# Side-chain edits in a minibinder against a tellurite resistance protein

The starting design is a 74-residue minibinder modelled against a tellurite resistance protein from Gammaproteobacteria. All structures and binding outcomes here are computational estimates, and none has been measured.

Target sequence: MGNTIYSFDWVLMFLEAKTIPGLIANMQRCTKPGGYNLIVAAMDTADYPCTVGFPFAFKEGELRRYYEGWEMVKYNEDVGELHRTDANGNRIKLRFATMLARKK

Starting binder sequence: SNGEEVELPVRPGTDDEDFDYDLFYQGLKLLKQVPELNVKRVKLIIEGVKSKKRKRKVRRAFRRAAKKLGLEVV

Here is the predicted structure of the unmutated complex.
């Protein structure tokens, strides 16, 4: 009816890493020109290592590289927090790849 | 883009409502930061989940995030 975001997929962190390239390729293929992919996913970076044990986490710049050739409407890899806490009661911090990309 | 209403197909991978809320909040916040989209209403489409209990938890997390950001859930 209105604008459709063709993917808002955060499941990536819970899939085997070997399946991720194919899933992203499928999401991109199924998006019409002018359509959007919206992805929010945990990262494993040197400054904020992911200690939560997700089967997959993006490396620095990795999600951006998958969307080379798309219009990058919004993108950041800013530090975020989980509701989960560490042994000292502090919320666990890690970077999140957050992206809104439009297919040309 | 004509969007006042945005459909968001999702494939939840966890039975963790607070984690879902955190991810939904970040994604919806990002959409609101793009004024030309003019997002007012959002519709969640849940894919790959058969359990009614899990669907209910995912929808609740989505509604919490949308409400926090002033978005209407369709």
């Amino acid at each position: 009816m209105g604008n459709t975001i063709y993917s808002f997929d955060w499941v990536l962190m819970f899939l085997e890493a070997k399946t991720i390239p194919g899933l992203i390729a499928n999401m991109q293929r199924c998006t019409k020109p002018g359509g959007y992919n919206l992805i929010v996913a945990a990262m494993d970076t040197a400054d904020y290592p992911c200690t939560v044990g997700f089967p997959f986490a993006f490396k620095e710049g990795e999600l951006r590289r998958y969307y080379e050739g798309w219009e990058m409407v919004k993108y950041n890899e800013d530090v975020g927090e989980l509701h989960r806490t560490d042994a000292n009661g502090n919320r666990i911090k890690l970077r999140f790849a957050t992206m809104l990309a439009r297919k040309k | 883009s004509n969007g006042e209403e945005v459909e968001l197909p999702v494939r939840p991978g966890t039975d963790d409502e607070d984690f879902d809320y955190d991810l939904f909040y970040q994604g919806l916040k990002l959409l609101k930061q793009v004024p030309e989209l003019n997002v007012k209403r959002v519709k969640l489409i849940i894919e790959g989940v058969k359990s009614k209990k899990r669907k209910r938890k995912v929808r609740r997390a989505f509604r919490r995030a949308a409400k926090k950001l002033g978005l209407e859930v369709v």

The binder's first strand pairs with the target strand carrying Y6 and F8. The following loop sets binder F19 against target M13, F14, F54 and L82. The first helix then crosses the target's sheet, with binder D22 hydrogen-bonding to target H83, L23 meeting target W10, and L30 resting on target L100.

Each candidate is compared with the baseline, the best design so far. Residues belong to the binder unless labelled as the target's.

## N2H+P9E+V10E

N2 grazes target N3. In the first strand, P9 contacts target Y6 and pairs with the target F8 backbone, while V10 touches target F8 and W10. Next to the baseline, this candidate is predicted to bind worse. It has no reliable pose. Charged glutamates may suit this aromatic surface poorly.

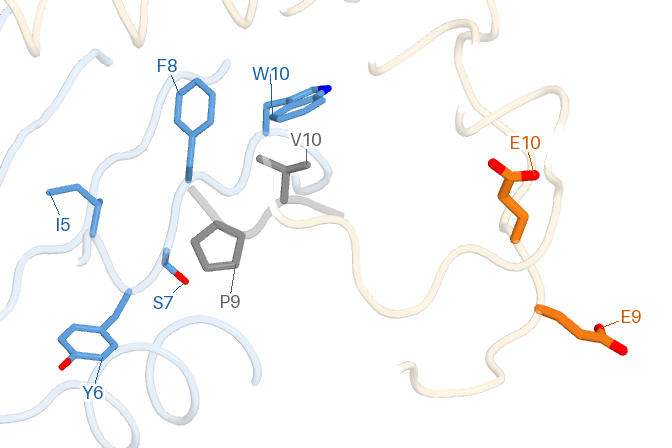
P9E+V10E, overlaid on the earlier pose, near target Y6, F8 and W10, with old side chains gray, new ones orange and target residues blue. Dashes in these pictures mark polar contacts in a single prediction; some don't hold up in repeat predictions, and the text doesn't count them.

## F19Y

Loop residue F19 lies against target M13, F14, F54 and L82. Adding a hydroxyl makes the design a better predicted binder, and it becomes the baseline. Y19 loses target M13 but keeps the other three and hydrogen-bonds to target R84. The gain plausibly comes from reaching a polar partner at the rim of a hydrophobic patch.

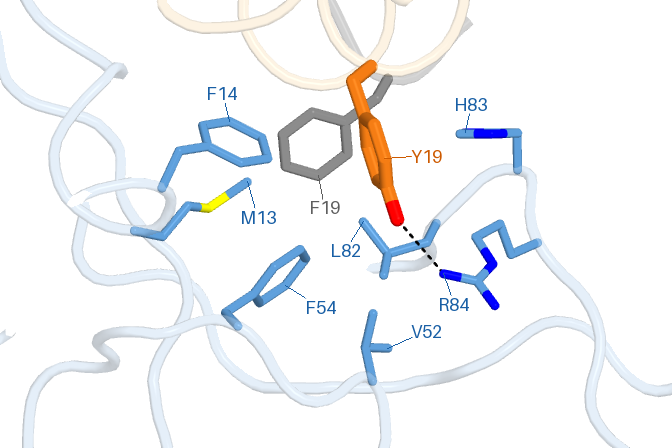
F19Y with target M13, F14, F54, L82 and R84.

## E7R+D16R+L23M+Q33R

E7 pairs with the backbone of target T4 and Y6, and D16 has no stable contact. L23 touches target W10, M13, V40 and F96, and Q33 touches target K74. The modelled interaction suffers severely, and no dependable pose emerges. The added arginines may be repelled by target K74 and R84, though no edit is isolated.

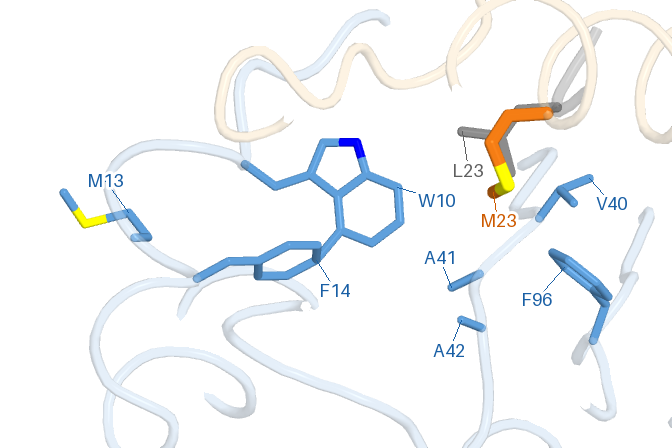
L23M with target W10, M13, V40 and F96.

## D16Q+L30F

D16 lacks a steady partner, while helix residue L30 rests on target K74, T98, M99 and L100. Following these edits, predicted binding is greatly reduced. Q16 meets target F14, and F30 adds target L38 and Y75, but the binder shifts and E7 loses its backbone bonds. That lost strand pairing may outweigh the new packing, and either edit could be responsible.

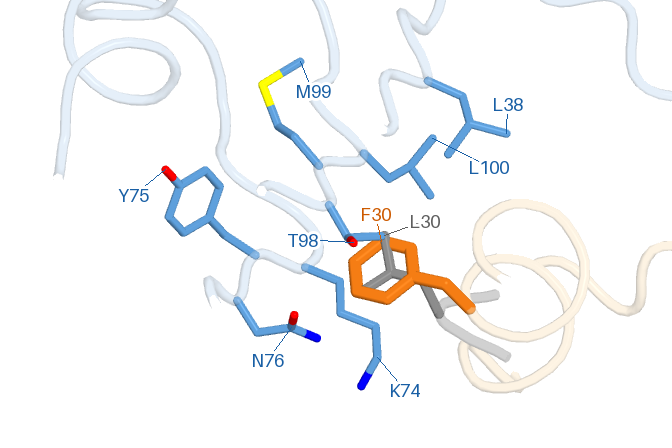
L30F with target L38, K74, Y75, T98 and L100.

## D16E+L31I+V34L

D16 is again without a firm contact. L31 lies on target L38 and L100, and V34, just past the helix, on target V73 and K74. This candidate is expected to bind far worse than the baseline. Its placement is uncertain, so contacts cannot explain why such conservative edits cost so much.

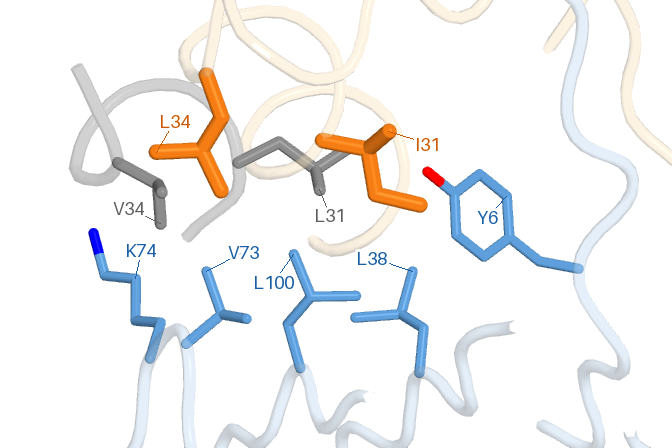
L31I+V34L with target L38, V73, K74 and L100.

## P9V+V10T+Y19L

P9 touches target I5 and Y6 and pairs with target F8. V10 contacts target F8 and W10, and Y19 holds target F14, F54, L82 and R84. These edits yield a better predicted binder, and all three are carried forward.

V9 pairs with both target Y6 and F8, as valine has the backbone NH that proline lacks. T10 hydrogen-bonds to the target F8 backbone, while L19 keeps only target F14 and F54. Better strand pairing may offset the smaller loop contact, but the contributions are not separated.

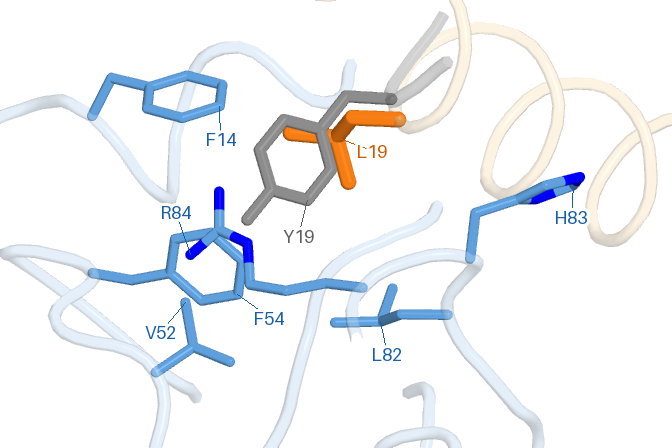
Y19L with target F14, F54, L82 and R84.

## L23M

L23 points from the first helix toward target W10, M13 and F96. The computed interaction is essentially unaffected, and the baseline stands. M23 also reaches target D9, V40 and A41. The site appears to accept either hydrophobic side chain, and extra contacts alone bring no evident gain.

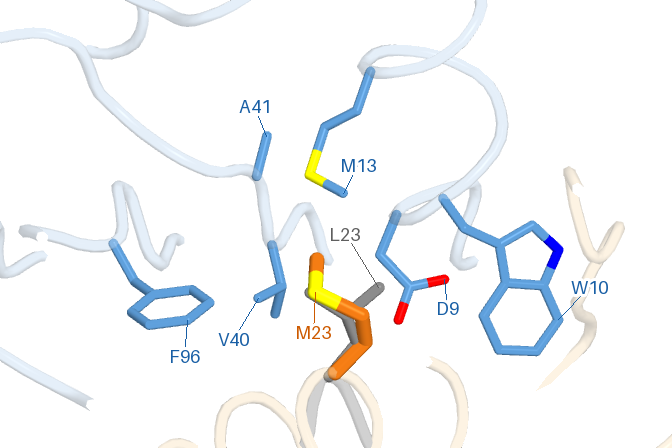
L23M with target D9, W10, M13, V40, A41 and F96.

## V6P+T10L+D22N+L28Y

V6 contacts target Y6, T10 bonds to the target F8 backbone, and L28 skims target F8. D22 hydrogen-bonds to both the backbone and side chain of target H83. Predicted binding drops sharply, leaving no credible pose. Proline may disturb the strand, and removing the T10 hydroxyl or D22 charge could also contribute.

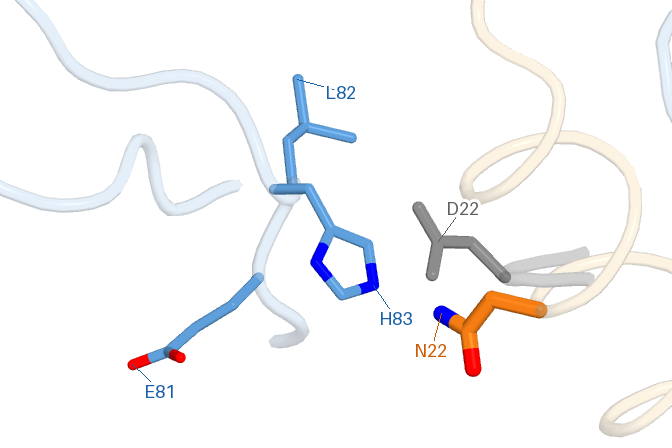
D22N with target E81, L82 and H83.

## S1D+V6E+G13K+D18N

S1 has no lasting contact, and V6 touches target Y6. In the loop, G13 brushes target W10, V11 and F14, and D18 meets target H83. The candidate binds far worse than the baseline in the prediction.

E6 gains hydrogen bonds to target T4, K13 touches target V11, and N18 stays on target H83. However, a salt bridge between D16 and target R84 disappears, as does the Q33 contact with target K74. These indirect losses may account for part of the decline.

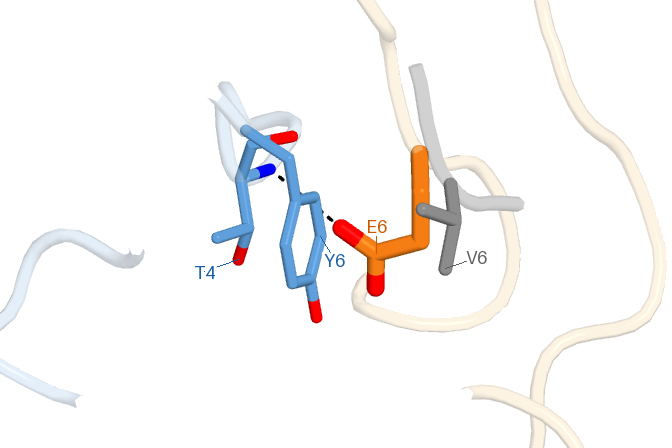
V6E with target T4 and Y6.

## T10V+L23S+L37F+R54K

T10 bonds to the target F8 backbone, and L23 contacts target W10, M13 and F96. L37 only skirts target Y6, Y36 and L100, and R54 has no steady partner. The edits make a much poorer predicted binder.

F37 settles against those three residues, but V10 trades the hydrogen bond for packing and S23 keeps only target W10. A small polar serine probably leaves this hydrophobic site underfilled.

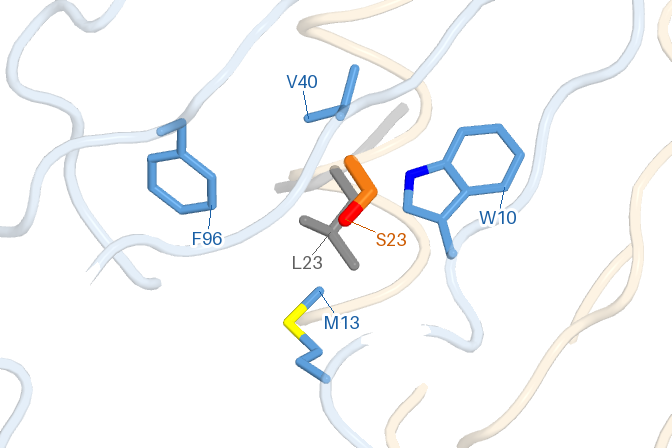
L23S with target W10, M13, V40 and F96.

## D22S+F24Y

D22 touches target L82 and bonds to the backbone and side chain of target H83, while F24 lies on target F8 and W10. The predicted interaction suffers. S22 retains only the backbone bond, and Y24 keeps its packing while adding a hydrogen bond to target W10. The looser hold on target H83 is a plausible cause, although Y24 is not cleared.

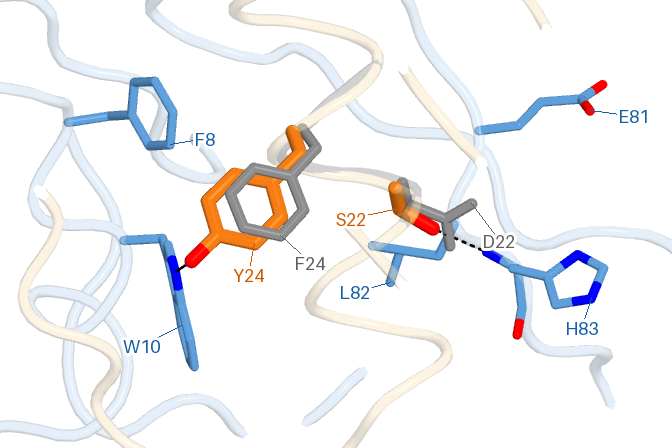
D22S+F24Y with target F8, W10, L82 and H83.

## G13A+R54F

G13 makes only glancing contact with target W10, V11 and F14, and R54 in the second helix has none that persists. Following these edits, predicted binding is enhanced, and both enter the baseline. A13 packs against target V11 and F14, whereas binder F54 stays off the interface. The new methyl group may fill a small gap or steady the loop, but an indirect effect of R54F remains possible.

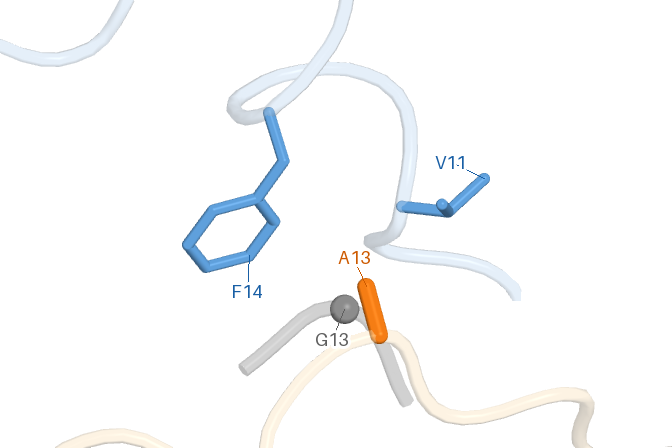
G13A with target V11 and F14.

## L23M+L30F

L23 sits against target W10, M13 and F96, and L30 against target K74, T98, M99 and L100. Next to the baseline, this candidate is expected to bind worse. M23 adds target V40, F30 adds target L38 and Y75, and Q26 bonds to target T98, but V34 loses target V73. Since L23M alone was neutral on an earlier baseline, the ring may be harder to accommodate in this setting.

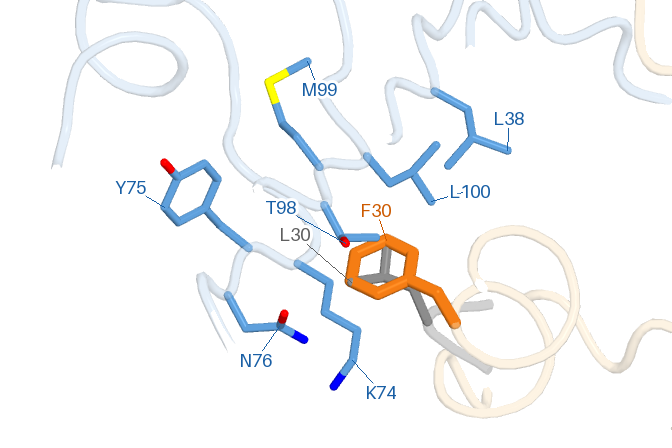
L30F with target L38, K74, Y75, T98 and L100.

## L23V+L30F

The same leucines are edited, one facing target W10, M13 and F96 and the other the sheet around target T98. The result is a far poorer predicted binder. F30 makes the same contacts as in the preceding candidate, but V23 reaches only target W10 and V40. Position 23 is the sole sequence difference between the two, suggesting that valine is too short to reach target M13 and F96.

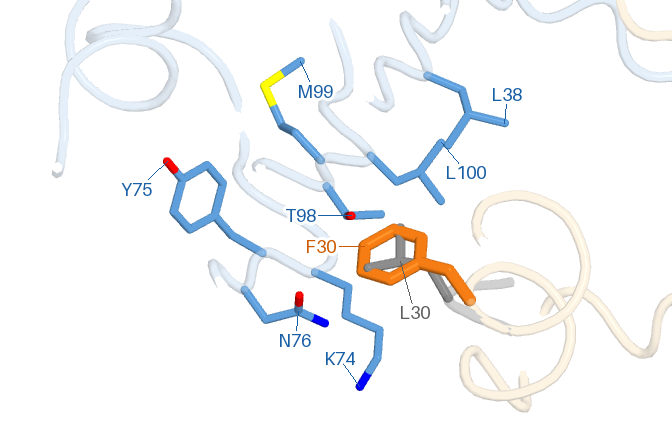
L30F beside target L38, K74, Y75 and M99.

## L23M+L30F+K68E

L23 and L30 hold the same target sites, around W10 and T98, while K68 in the second helix has no stable contact. The modelled interaction suffers. M23 adds target V40 and F30 spreads to target L38, Y75 and N76, but L31 loses target L100 and V34 loses target V73. E68 finds no partner, so the charge reversal appears not to rescue the pair.

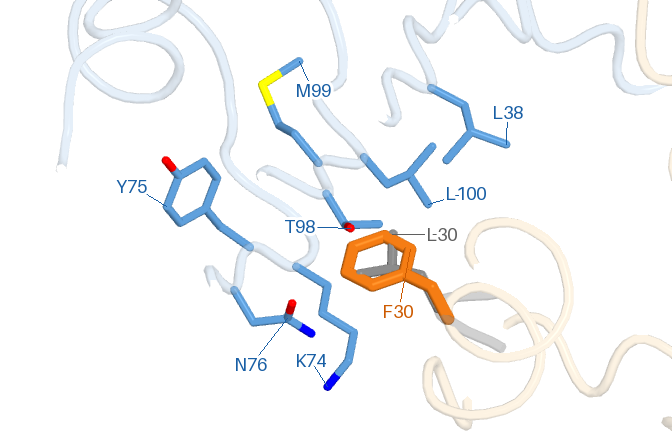
L30F with target L38, Y75, N76 and L100.

## N2D+V9D+R11Q+L19F

N2 grazes target M1, and R11 grazes target F8 and V11. V9 touches target I5 and pairs with target Y6 and F8, while L19 contacts target F14 and F54. Predicted binding is greatly reduced, with no trustworthy pose. Aspartate favors strands poorly, making V9D a reasonable but unproven suspect.

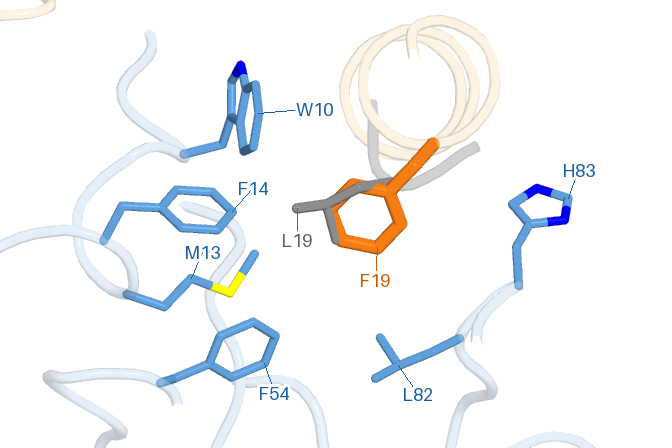
L19F with target M13, F14, F54 and L82.

## V9A+A13V+F24Y

V9 pairs with target Y6 and F8, A13 touches target V11 and F14, and F24 touches target F8 and W10. This candidate is computed to bind far worse than the baseline. A9 pairs with target I5 and S7 instead, V13 keeps the alanine's contacts, and Y24 loses target F8. The altered strand register may be the main cost, perhaps because alanine favors strands less than valine does.

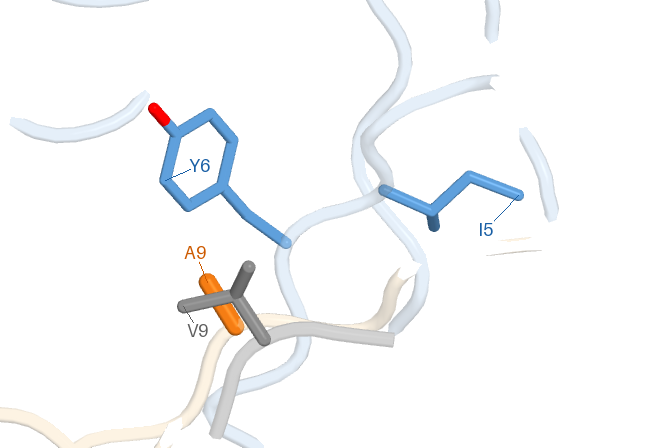
V9A with target I5 and Y6.

## L8V+D20E+L23V+L30I

L8 contacts target Y6 and F8, and D20 barely reaches target W10. L23 lies on target W10, M13 and F96, and L30 on target K74, T98, M99 and L100. The edits make a much poorer predicted binder.

The pose moves, and E20 forms a salt bridge with target R84. Meanwhile V8 loses target Y6, V23 loses target M13 and F96, I30 loses target M99, and T10 loses its bond to target F8. The β-branched replacements probably fit these surfaces less well than leucine.

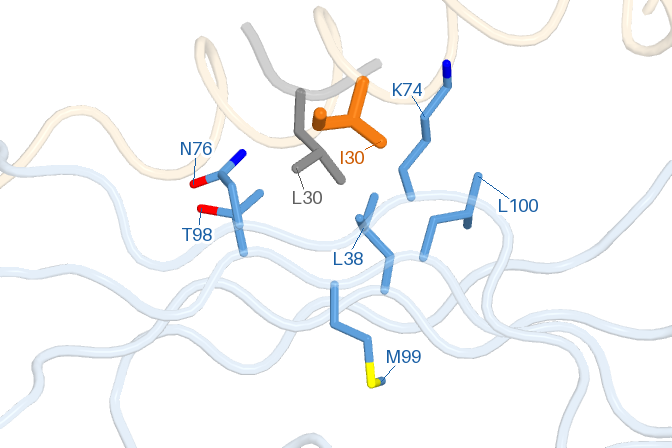
L30I with target K74, T98, M99 and L100.

## D20P+L23M+L30F+V39L

D20, at the start of the first helix, skims target W10, and loop residue V39 has no steady contact. L23 faces target W10, M13 and F96, and L30 faces target K74, T98, M99 and L100. The predicted interaction benefits, and all four edits are kept.

P20 packs against target W10, and T10 now hydrogen-bonds to that tryptophan. M23 adds target V40, F30 adds target L38, Y75 and N76, and L39 stays clear of the target. Because L23M+L30F alone fared worse, the difference lies with D20P, V39L or both. Proline suits the first turn of a helix and may position it to accept the other new side chains.

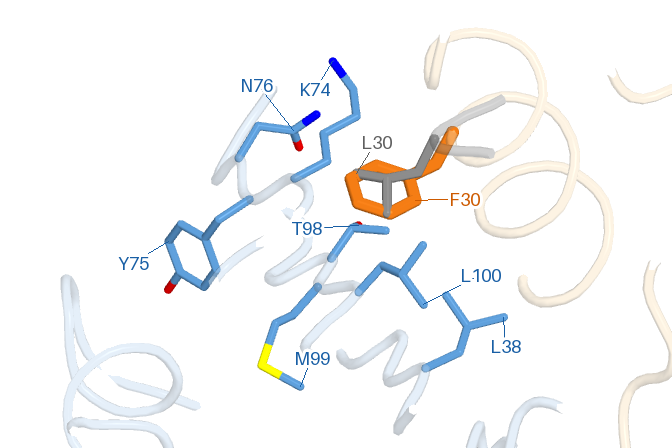
L30F with target L38, K74, Y75, N76, T98, M99 and L100.

## The final design

This last candidate is the best overall. It has a confidently modelled interface and is predicted to bind far better than the start. It carries P9V+V10T+G13A+F19L+D20P+L23M+L30F+V39L+R54F.

Final binder sequence: SNGEEVELVTRPATDDEDLPYDMFYQGLKFLKQVPELNLKRVKLIIEGVKSKKFKRKVRRAFRRAAKKLGLEVV

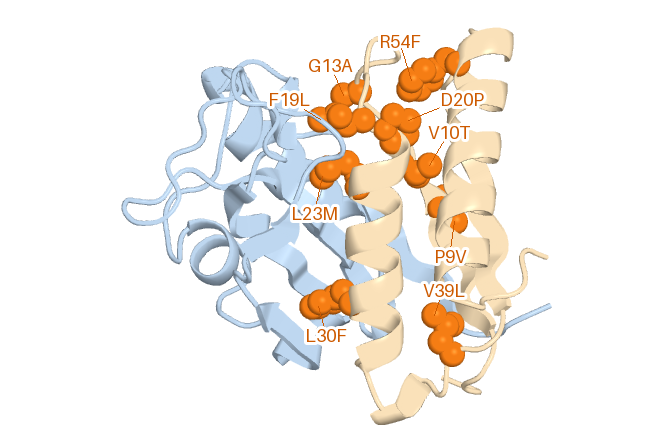
The final complex, with the target pale blue, the binder pale orange and side chains that differ from the start as orange spheres.

## What the target favors

The predictions favor a binder strand paired in register with target T4, Y6 and F8 through positions 7 to 10. The best design uses leucine at 8, valine at 9 and threonine at 10, whose hydroxyl offers hydrogen bonding beside the aromatic residues.

Target W10 is surrounded by binder P20, M23 and F24. Position 23 favors leucine or methionine, long enough to reach target M13 and F96. In the loop, alanine fits at 13, and tyrosine and leucine at 19 each appear in improved designs. D22 supplies the polar anchor to target H83. Position 30 covers the sheet around target T98 with a hydrophobic side chain, but phenylalanine appears in an improved design only alongside D20P, L23M and V39L.

The predictions argue against acidic residues at 9 and 10, short side chains at 23, and replacing D22, although these edits all came with others. Added contacts do not reliably improve predicted binding, especially when the pose or strand pairing shifts to make them.